The target was a cyclase, with the sequence: MSLETNKELIRRFYTEIDAGNIDALDELVDENYLDHSPAPFPGLEASGREGLKQEFRLFWEATPGTHRIEDQVAEGDKVVTRLLCSGTHTGDLPGIPATGNRMEMTATVIHRIENGRIAEKWSDKDVLAMLQQLGVIPAATR

The starting binder was a nanobody, numbered sequentially along its chain: QVQLVESGGGLVQAGGSLRLSCAASGSTISGYVIGWYRQAPGKQRELVAAITSNGRTYYADSVKGRFTLSRDNAKNTVYLQMNSLKPEDTAVYYCNVVVALDYWGQGTQVTVSS

The two are predicted to dock like this:
């Protein structure tokens, strides 16, 4: 796969999940998908492609929003994407009843592509900012 | 299911230091946000410090500059270094996953004498 084809796969991935088309992941994500940086909520530790679909169904309902791609680079079998994630917390998350708050979180995500599908993920996310915006951690003062 | 055990509390004079440990078993804590909370008699439990998987930290204003939070993922442990302790820091200290607040361990008592 070319580097540009790999980047297009990742762009399509975010377009489909932002549209709520979770079943499109059957075409885009490897069955044995591995996330090295799981969500910071206990009980969201499901594995593989089916685990990823369950995670996105939860977040689609609880925090509808978008993944805006700010930057993309690719080398070898990896694509790195810099994201601005935004949403509104209108449904329940594990341990956090809906707040109605708007949230934004930056993320940098590395995806490994294999056989035309997303196979692995590493990410670094501004989770502290997210939890402050959800009211779970007090807002920064100063 | 991750299990967290607090230790390192004790009696110390004002101005002294203690290091609390939050040791995890049953699962790795490397992906979670871990918080230290404290509860003094007759008061509500409050978050005093939190640390993310990538090392970003939060500190309550009352402890900022005196407490330092760190994590050692190889030991599956989070540490709270408490310096310049004051009598008002006297409390039972708990650690927990920040979004999993239905269960609390026994905590570790910190008593700061004048």
């Amino acid at each position: 796969m070319s580097l540009e084809t790999n980047k297009e796969l990742i762009r399509r991935f975010y377009t489909e999940i932002d549209a709520g088309n979770i079943d499109a992941l059957d075409e885009l994500v490897d069955e044995n998908y591995l996330d090295h940086s799981p969500a910071p909520f206990p009980g969201l530790e499901a594995s593989g492609r089916e685990g990823l679909k369950q995670e996105f169904r939860l977040f689609w309902e609880a925090t509808p929003g978008t993944h805006r791609i700010e930057d993309q680079v690719a080398e070898g079998d990896k694509v790195v994407t810099r994201l601005l994630c935004s949403g509104t917390h209108t449904g329940d998350l594990p341990g956090i009843p809906a707040t109605g708050n708007r949230m934004e979180m930056t993320a940098t995500v590395i995806h490994r592509i294999e056989n035309g599908r997303i196979a692995e993920k590493w990410s670094d996310k501004d989770v502290l900012a997210m939890l402050q915006q959800l009211g779970v951690i007090p807002a920064a003062t100063r | 299911q991750v299990q967290l055990v607090e230790s390192g509390g004790g009696l110390v004079q004002a101005g002294g230091s203690l290091r609390l440990s939050c040791a995890a078993s049953g699962s790795t804590i490397s992906g979670y946000v871990i918080g230290w909370y404290r509860q003094a008699p007759g008061k509500q439990r409050e978050l005093v410090a939190a640390i993310t998987s990538n090392g970003r930290t939060y500190y309550a204003d009352s402890v900022k500059g005196r407490f330092t939070l760190s994590r050692d993922n190889a030991k599956n442990t989070v540490y709270l270094q408490m310096n310049s302790l004051k009598p008002e820091d006297t409390a039972v200290y708990y650690c927990n996953v920040v979004v999993a607040l239905d269960y609390w361990g026994q905590g570790t008592q910190v008593t700061v004498s004048s």

All structures were computed, and the effect of each change was inferred from them rather than measured.

## Trial 1: positions 54 and 98

With Asn54→Asp and Val98→Thr, the binder's engagement with the target was predicted to be severely impaired. Asn54, in CDR2, had hydrogen-bonded to the target's Asp124, and Val98, in CDR3, had rested against the target's Val136 and Ile137. The variant could not be placed reliably. Either change may have been responsible, since one risked pairing two acids and the other put a hydroxyl on a nonpolar patch.

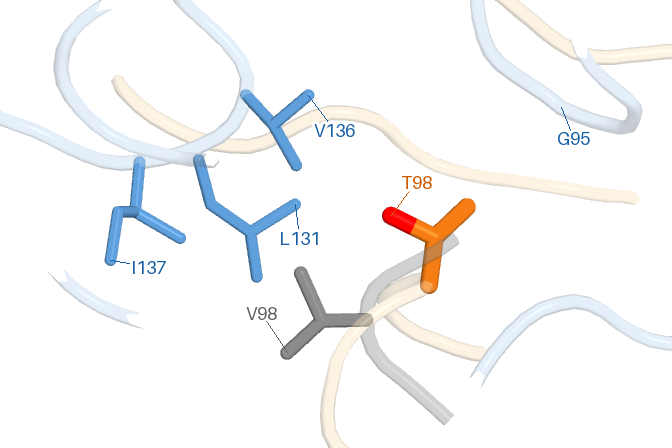
Val98→Thr near the target's Leu131, Val136 and Ile137, with the old side chain gray, the new one orange and target residues blue. Only one of the repeated predictions is pictured each time, with dashes for its possible hydrogen bonds; the text follows the consensus of the predictions, so the two can differ.

## Trial 2: positions 56 and 99

Against the parent sequence, still the starting nanobody, the Arg56→Leu and Val99→Ala variant was expected to bind far more weakly. Arg56, in CDR2, had formed a salt bridge with the target's Asp126 and lain against its Leu128. Val99, in CDR3, had touched the target's Phe41 and Ile96. No dependable binding arrangement emerged, and the loss of charge could not be separated from the loss of bulk.

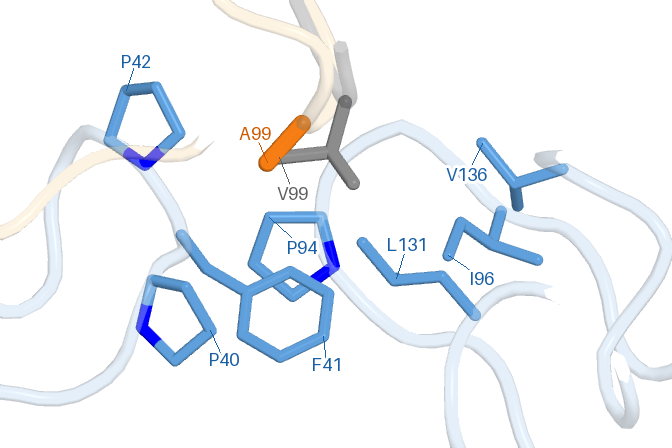
Val99→Ala, laid onto the earlier design's pose, near the target's Phe41, Ile96 and Leu131.

## Trial 3: position 99

Val99→Phe made the binder's predicted binding much worse. The valine had fitted against the target's Phe41 and Ile96, whereas the phenylalanine variant had no well-defined placement. Both side chains are hydrophobic, so size or shape was the likely obstacle.

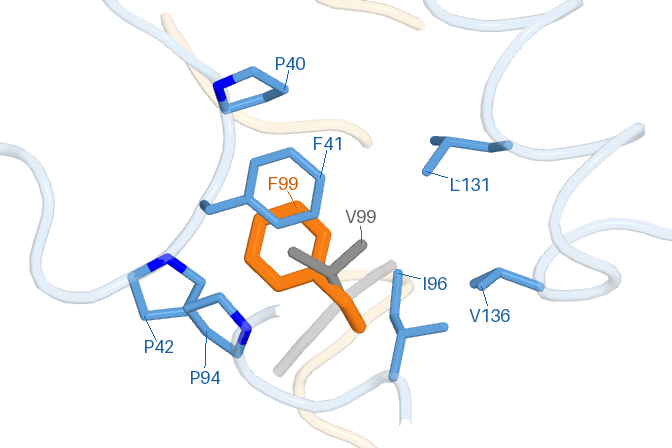
Val99→Phe near the target's Phe41, Pro42 and Ile96.

## Trial 4: position 98

Compared with the parent sequence, Val98→Ile came out worse in predicted binding. Isoleucine keeps valine's branching and adds only one carbon, yet the modelled complex became uncertain. The contact with the target's Val136 and Ile137 apparently tolerated little variation.

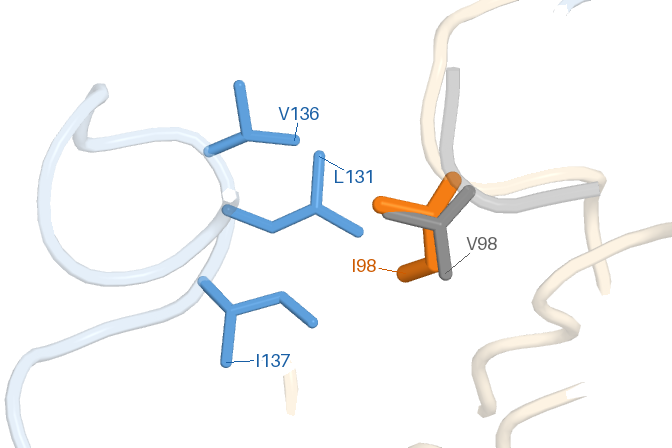
Val98→Ile beside the target's Leu131, Val136 and Ile137.

## Trial 5: position 33

In models of the complex, the Val33→Trp variant bound far less favorably than the parent sequence. Val33, in CDR1, had leaned on Leu131 in a target helix. The variant found no convincing position, perhaps because the bulky indole could not fit where a small aliphatic group had been.

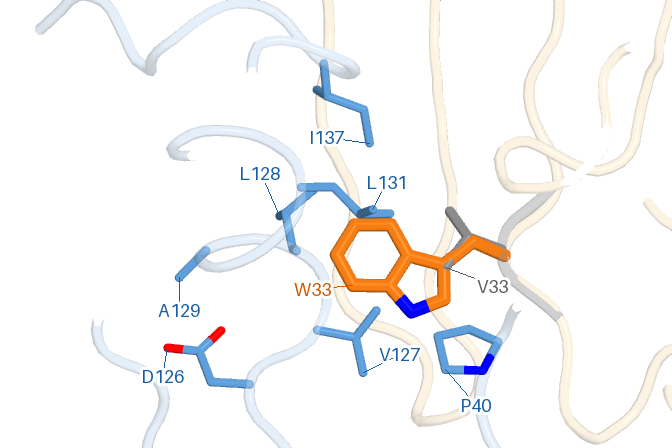
Val33→Trp, laid onto the earlier design's pose, near the target's Val127, Leu128 and Leu131.

## Trial 6: positions 56 and 58

When the binder took on Arg56→Leu and Tyr58→Thr, its predicted engagement fell sharply. Leucine could not reproduce the salt bridge to the target's Asp126, and threonine lacked the broad ring that had covered the target's Ile137 and Pro138. The variant's placement was unresolved, and either CDR2 change could have contributed.

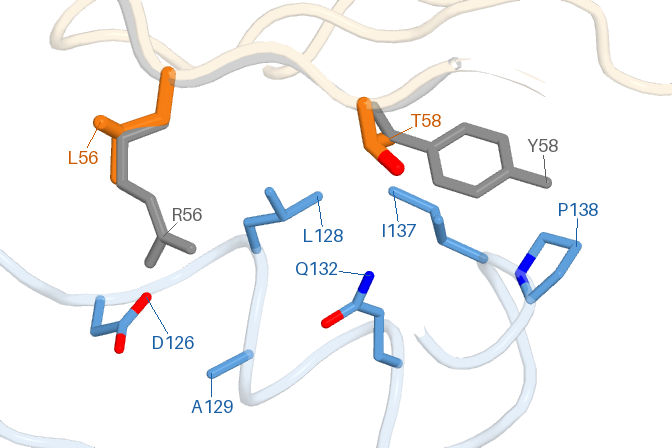
Tyr58→Thr and Arg56→Leu, laid onto the earlier design's pose, near the target's Asp126, Leu128, Ile137 and Pro138.

## Trial 7: position 58

Set against the parent sequence, the Tyr58→Met variant was predicted to be a far weaker binder. No trustworthy complex was obtained. A flexible methionine, although hydrophobic, seemed a poor substitute for a flat ring on the target's Ile137 and Pro138.

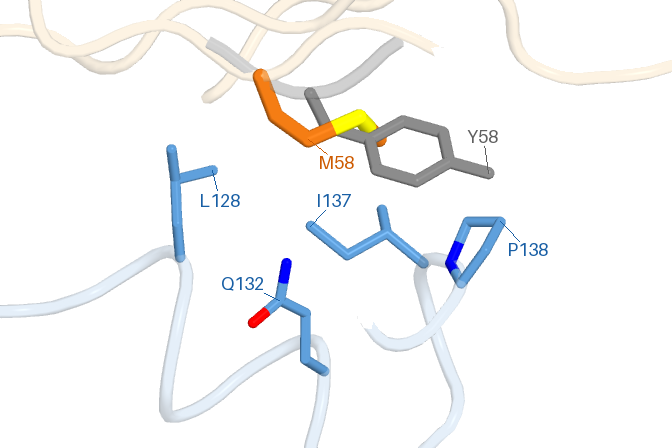
Tyr58→Met near the target's Leu128, Ile137 and Pro138.

## Trial 8: position 101

Leu101→Pro improved the predicted binding, and the variant became the parent sequence. Neither residue at this CDR3 position made a lasting contact with the target, but the interface shifted. The binder's Val99 exchanged the target's Ile96 for Leu131, while its Tyr32 and Val97 lost contact with the target's Pro40 and Pro42, respectively. Proline restricts the backbone and may have held the loop in a favorable shape, though the contacts alone did not explain the gain.

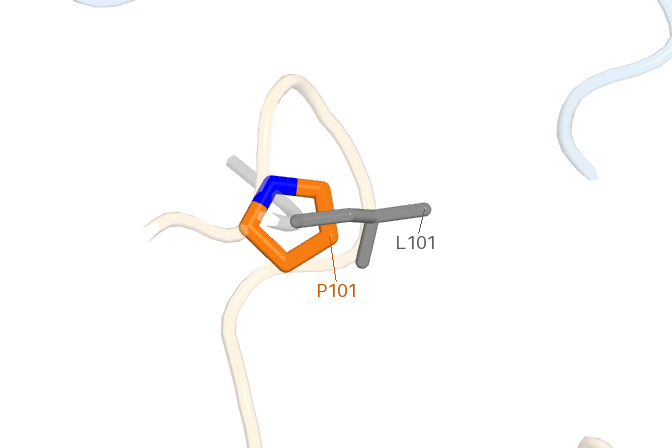
Leu101→Pro, with no target residue close enough to be drawn.

## Trial 9: positions 99 and 100

Relative to the new parent sequence, Val99→Trp with Ala100→Leu was computed to be much worse. Val99 had sat against the target's Phe41 and Leu131, and Ala100 against its Pro42. With both enlarged, the binder had no reliable placement. Crowding at position 99 would agree with the phenylalanine result, but the leucine's share was unknown.

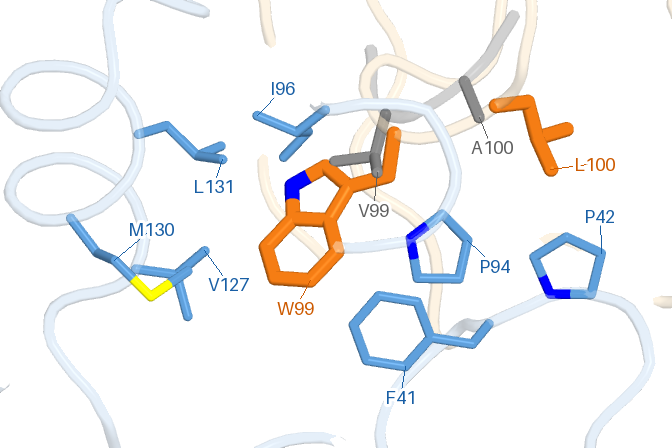
Val99→Trp and Ala100→Leu near the target's Phe41, Pro42, Ile96 and Leu131.

## Trial 10: positions 31 and 58

The modelled Gly31→Ile and Tyr58→Met variant bound less favorably than the parent sequence. In CDR1, Ile31 settled against the target's Pro38, which glycine had only grazed. Met58, however, kept only the target's Leu128 from the tyrosine's contacts, giving up Ile137 and Pro138, and the binder's Arg56 lost its salt bridge to the target's Asp126. These losses probably outweighed the added contact.

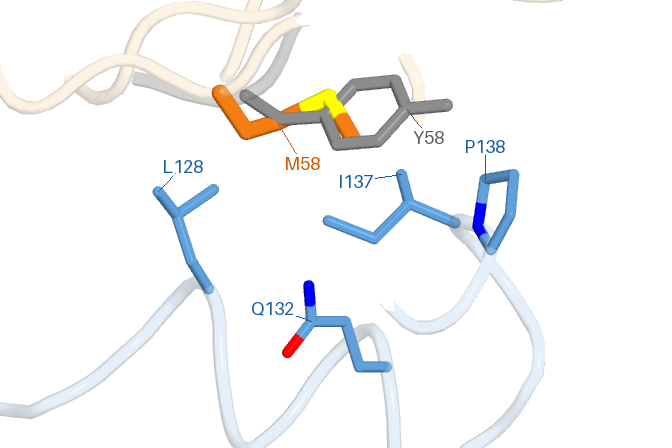
Tyr58→Met near the target's Leu128, Gln132, Ile137 and Pro138.

## Trial 11: positions 52 and 100

With Thr52→Glu and Ala100→Lys, engagement was predicted to be enhanced, and both changes were carried forward. In CDR2, Glu52 kept the threonine's contact with the target's Leu128, hydrogen-bonded to that residue's backbone and also reached Val127. Lys100 retained the target's Pro42 and extended to Gly95.

There were apparent costs. Glu52 lay near the like charge of the target's Asp126, and the binder's Arg56 traded its salt bridge with that aspartate for a hydrogen bond to the backbone of the target's Lys125. The longer side chains may have compensated, but neither could be credited alone.

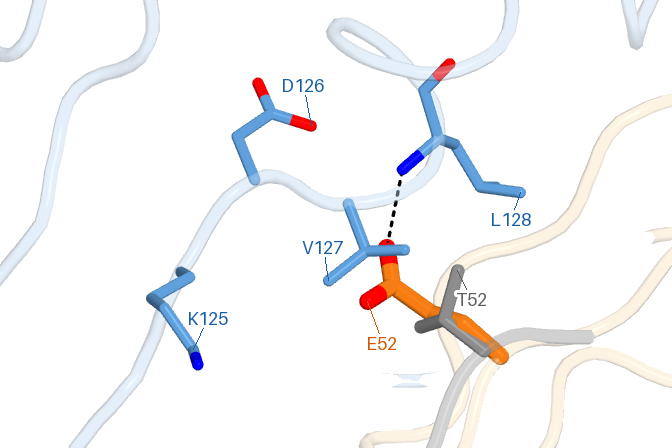
Thr52→Glu beside the target's Lys125, Asp126, Val127 and Leu128.

## Trial 12: position 99

The Val99→Ala variant was expected to bind far more weakly than the updated parent sequence. Alanine still touched the target's Phe41 but no longer reached Leu131, although the binder's Val97 regained the target's Pro42. Since both smaller and larger residues had fared badly, the site appeared to need a side chain of about valine's size.

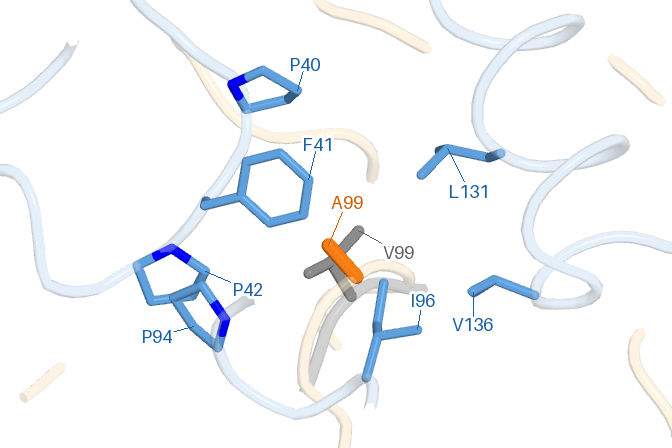
Val99→Ala near the target's Phe41, Pro42 and Leu131.

## Trial 13: position 100

Lys100→Phe made the predicted binding worse. Both side chains lay against the target's Pro42 and Gly95, so the contacts did not account for the difference. A flexible chain with a charged tip may have suited these loops better than a rigid ring.

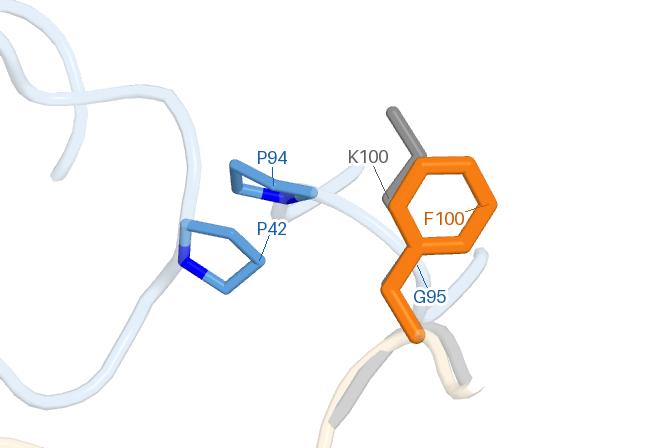
Lys100→Phe beside the target's Pro42, Pro94 and Gly95.

## Trial 14: positions 52 and 99

Compared with the parent sequence, Glu52→Val with Val99→Phe gave much poorer predicted binding, and the variant's position was uncertain. Val52 removed a like charge near the target's Asp126, but also the group able to hydrogen-bond to the target's Leu128 backbone. Phenylalanine at 99, a position facing the target's Phe41 and Leu131, had already been costly alone, so little could be concluded about position 52.

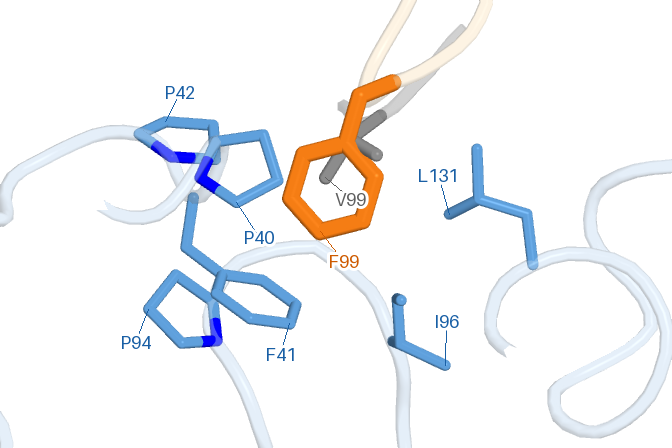
Val99→Phe near the target's Phe41, Ile96 and Leu131.

## Trial 15: positions 54 and 58

In the computed complex, the Asn54→Glu and Tyr58→Lys variant bound far less favorably than the parent sequence. Glu54 lost the asparagine's hydrogen bond to the target's Asp124 and merely brushed its His36 and Ser37. Lys58 left the target's Ile137 and Pro138 to form a salt bridge with Asp126 and lie along Leu128 and Gln132.

The binder's Val33 and Leu47 gained contacts with the target's Leu128 and Pro138, respectively, while its Glu52 moved away from the target's Asp126 and Val127 and lost its backbone hydrogen bond. The new salt bridge apparently could not offset this rearrangement.

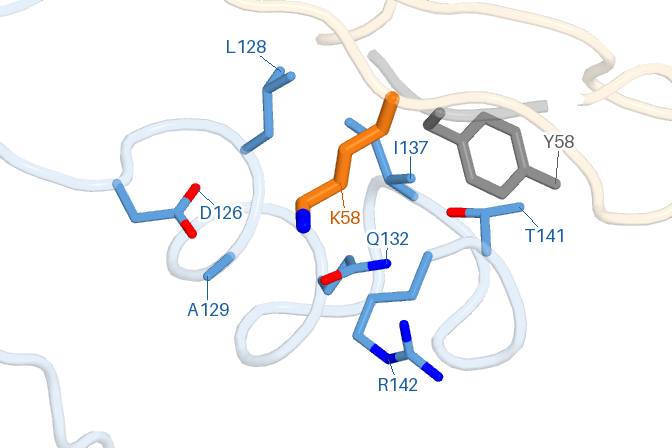
Tyr58→Lys near the target's Asp126, Leu128, Gln132 and Ile137.

## Trial 16: positions 29 and 57

When the binder took on Ile29→Leu and Thr57→Asn, its predicted engagement improved, and both changes entered the parent sequence. Position 29, in CDR1, stayed out of regular contact, and position 57, in CDR2, only skimmed the target's Leu128 before and after.

Elsewhere, the binder's Tyr32 regained a hydrogen bond to the target's Glu45, and its Arg56 lay against the target's Asp126 with the salt bridge restored. The binder's Glu52 stopped resting on the target's Val127 and Leu128. The benefit was probably indirect, through loop positioning, and could not be assigned to either change.

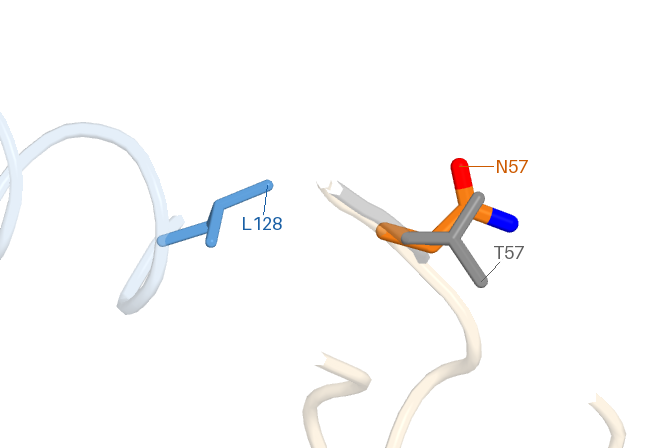
Thr57→Asn near the target's Leu128.

## Trial 17: positions 30 and 56

Against that parent sequence, the Ser30→Ile and Arg56→His variant was predicted to bind far more weakly. Ile30, in CDR1, remained marginal, near the target's His36 and Pro38. Arg56 had bridged to the target's Asp124 and Asp126 and hydrogen-bonded to its Lys125 backbone. The shorter, largely neutral histidine managed only a hydrogen bond to Asp126 and contact with Leu128.

The binder's Tyr32 also lost its bond to the target's Glu45, while its Glu52, Val99 and Lys100 picked up the target's Leu128, Pro42 and Pro94, respectively. The missing salt bridges were the likeliest cause, although the arginine was never replaced alone.

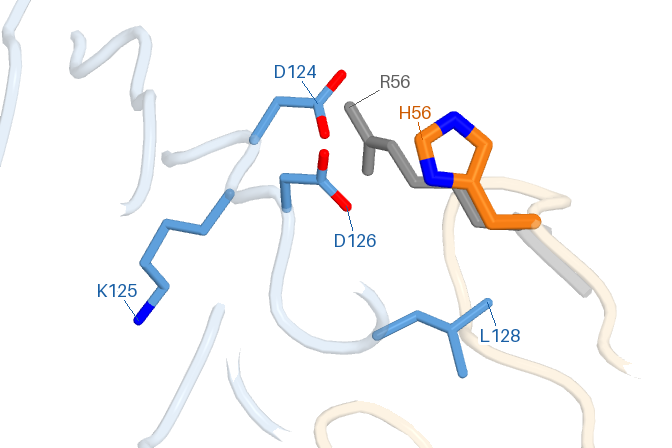
Arg56→His near the target's Asp124, Lys125, Asp126 and Leu128.

## The resulting design

The best design came from trial 16 and carried Ile29→Leu, Thr52→Glu, Thr57→Asn, Ala100→Lys and Leu101→Pro. It was predicted to bind far better than the starting nanobody, with a confidently modelled interface.

Its sequence was: QVQLVESGGGLVQAGGSLRLSCAASGSTLSGYVIGWYRQAPGKQRELVAAIESNGRNYYADSVKGRFTLSRDNAKNTVYLQMNSLKPEDTAVYYCNVVVKPDYWGQGTQVTVSS

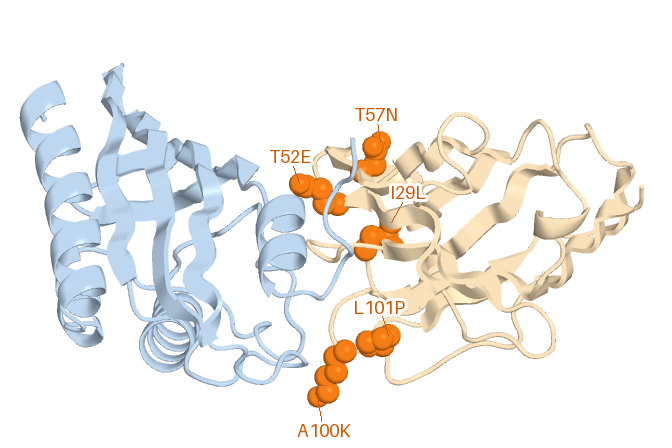
The whole final complex, with the target pale blue, the binder pale orange and side chains that differ from the start as orange spheres.

## What the predictions favored

The predictions favored compact hydrophobic side chains on the target's nonpolar surface. The binder's Val99 met Phe41, Ile96 and Leu131, its Val98 met Val136 and Ile137, and its Val33 met Leu131. The binder's Tyr58 supplied a broad ring over the target's Leu128, Ile137 and Pro138, with framework Leu47 also against Ile137.

The target's acidic Asp124 and Asp126 were best served by a long, positive side chain, the binder's Arg56. The binder's Glu52 was tolerated near them, but was never shown to help by itself. Further hydrogen bonds joined the binder's Tyr32 to the target's Glu45, and framework Asp61 and Lys64 to the target's Thr141. At binder position 100, lysine was preferred to phenylalanine against the target's Pro42 and Gly95.

The predictions argued against enlarging the binder's three interface valines, shrinking Val99 or removing the ring of Tyr58. Replacing Arg56 or making position 54 acidic also looked unfavorable, though only in paired changes. They favored keeping the central contacts and adjusting nearby loop residues, with Pro101 the one gain traceable to a single change.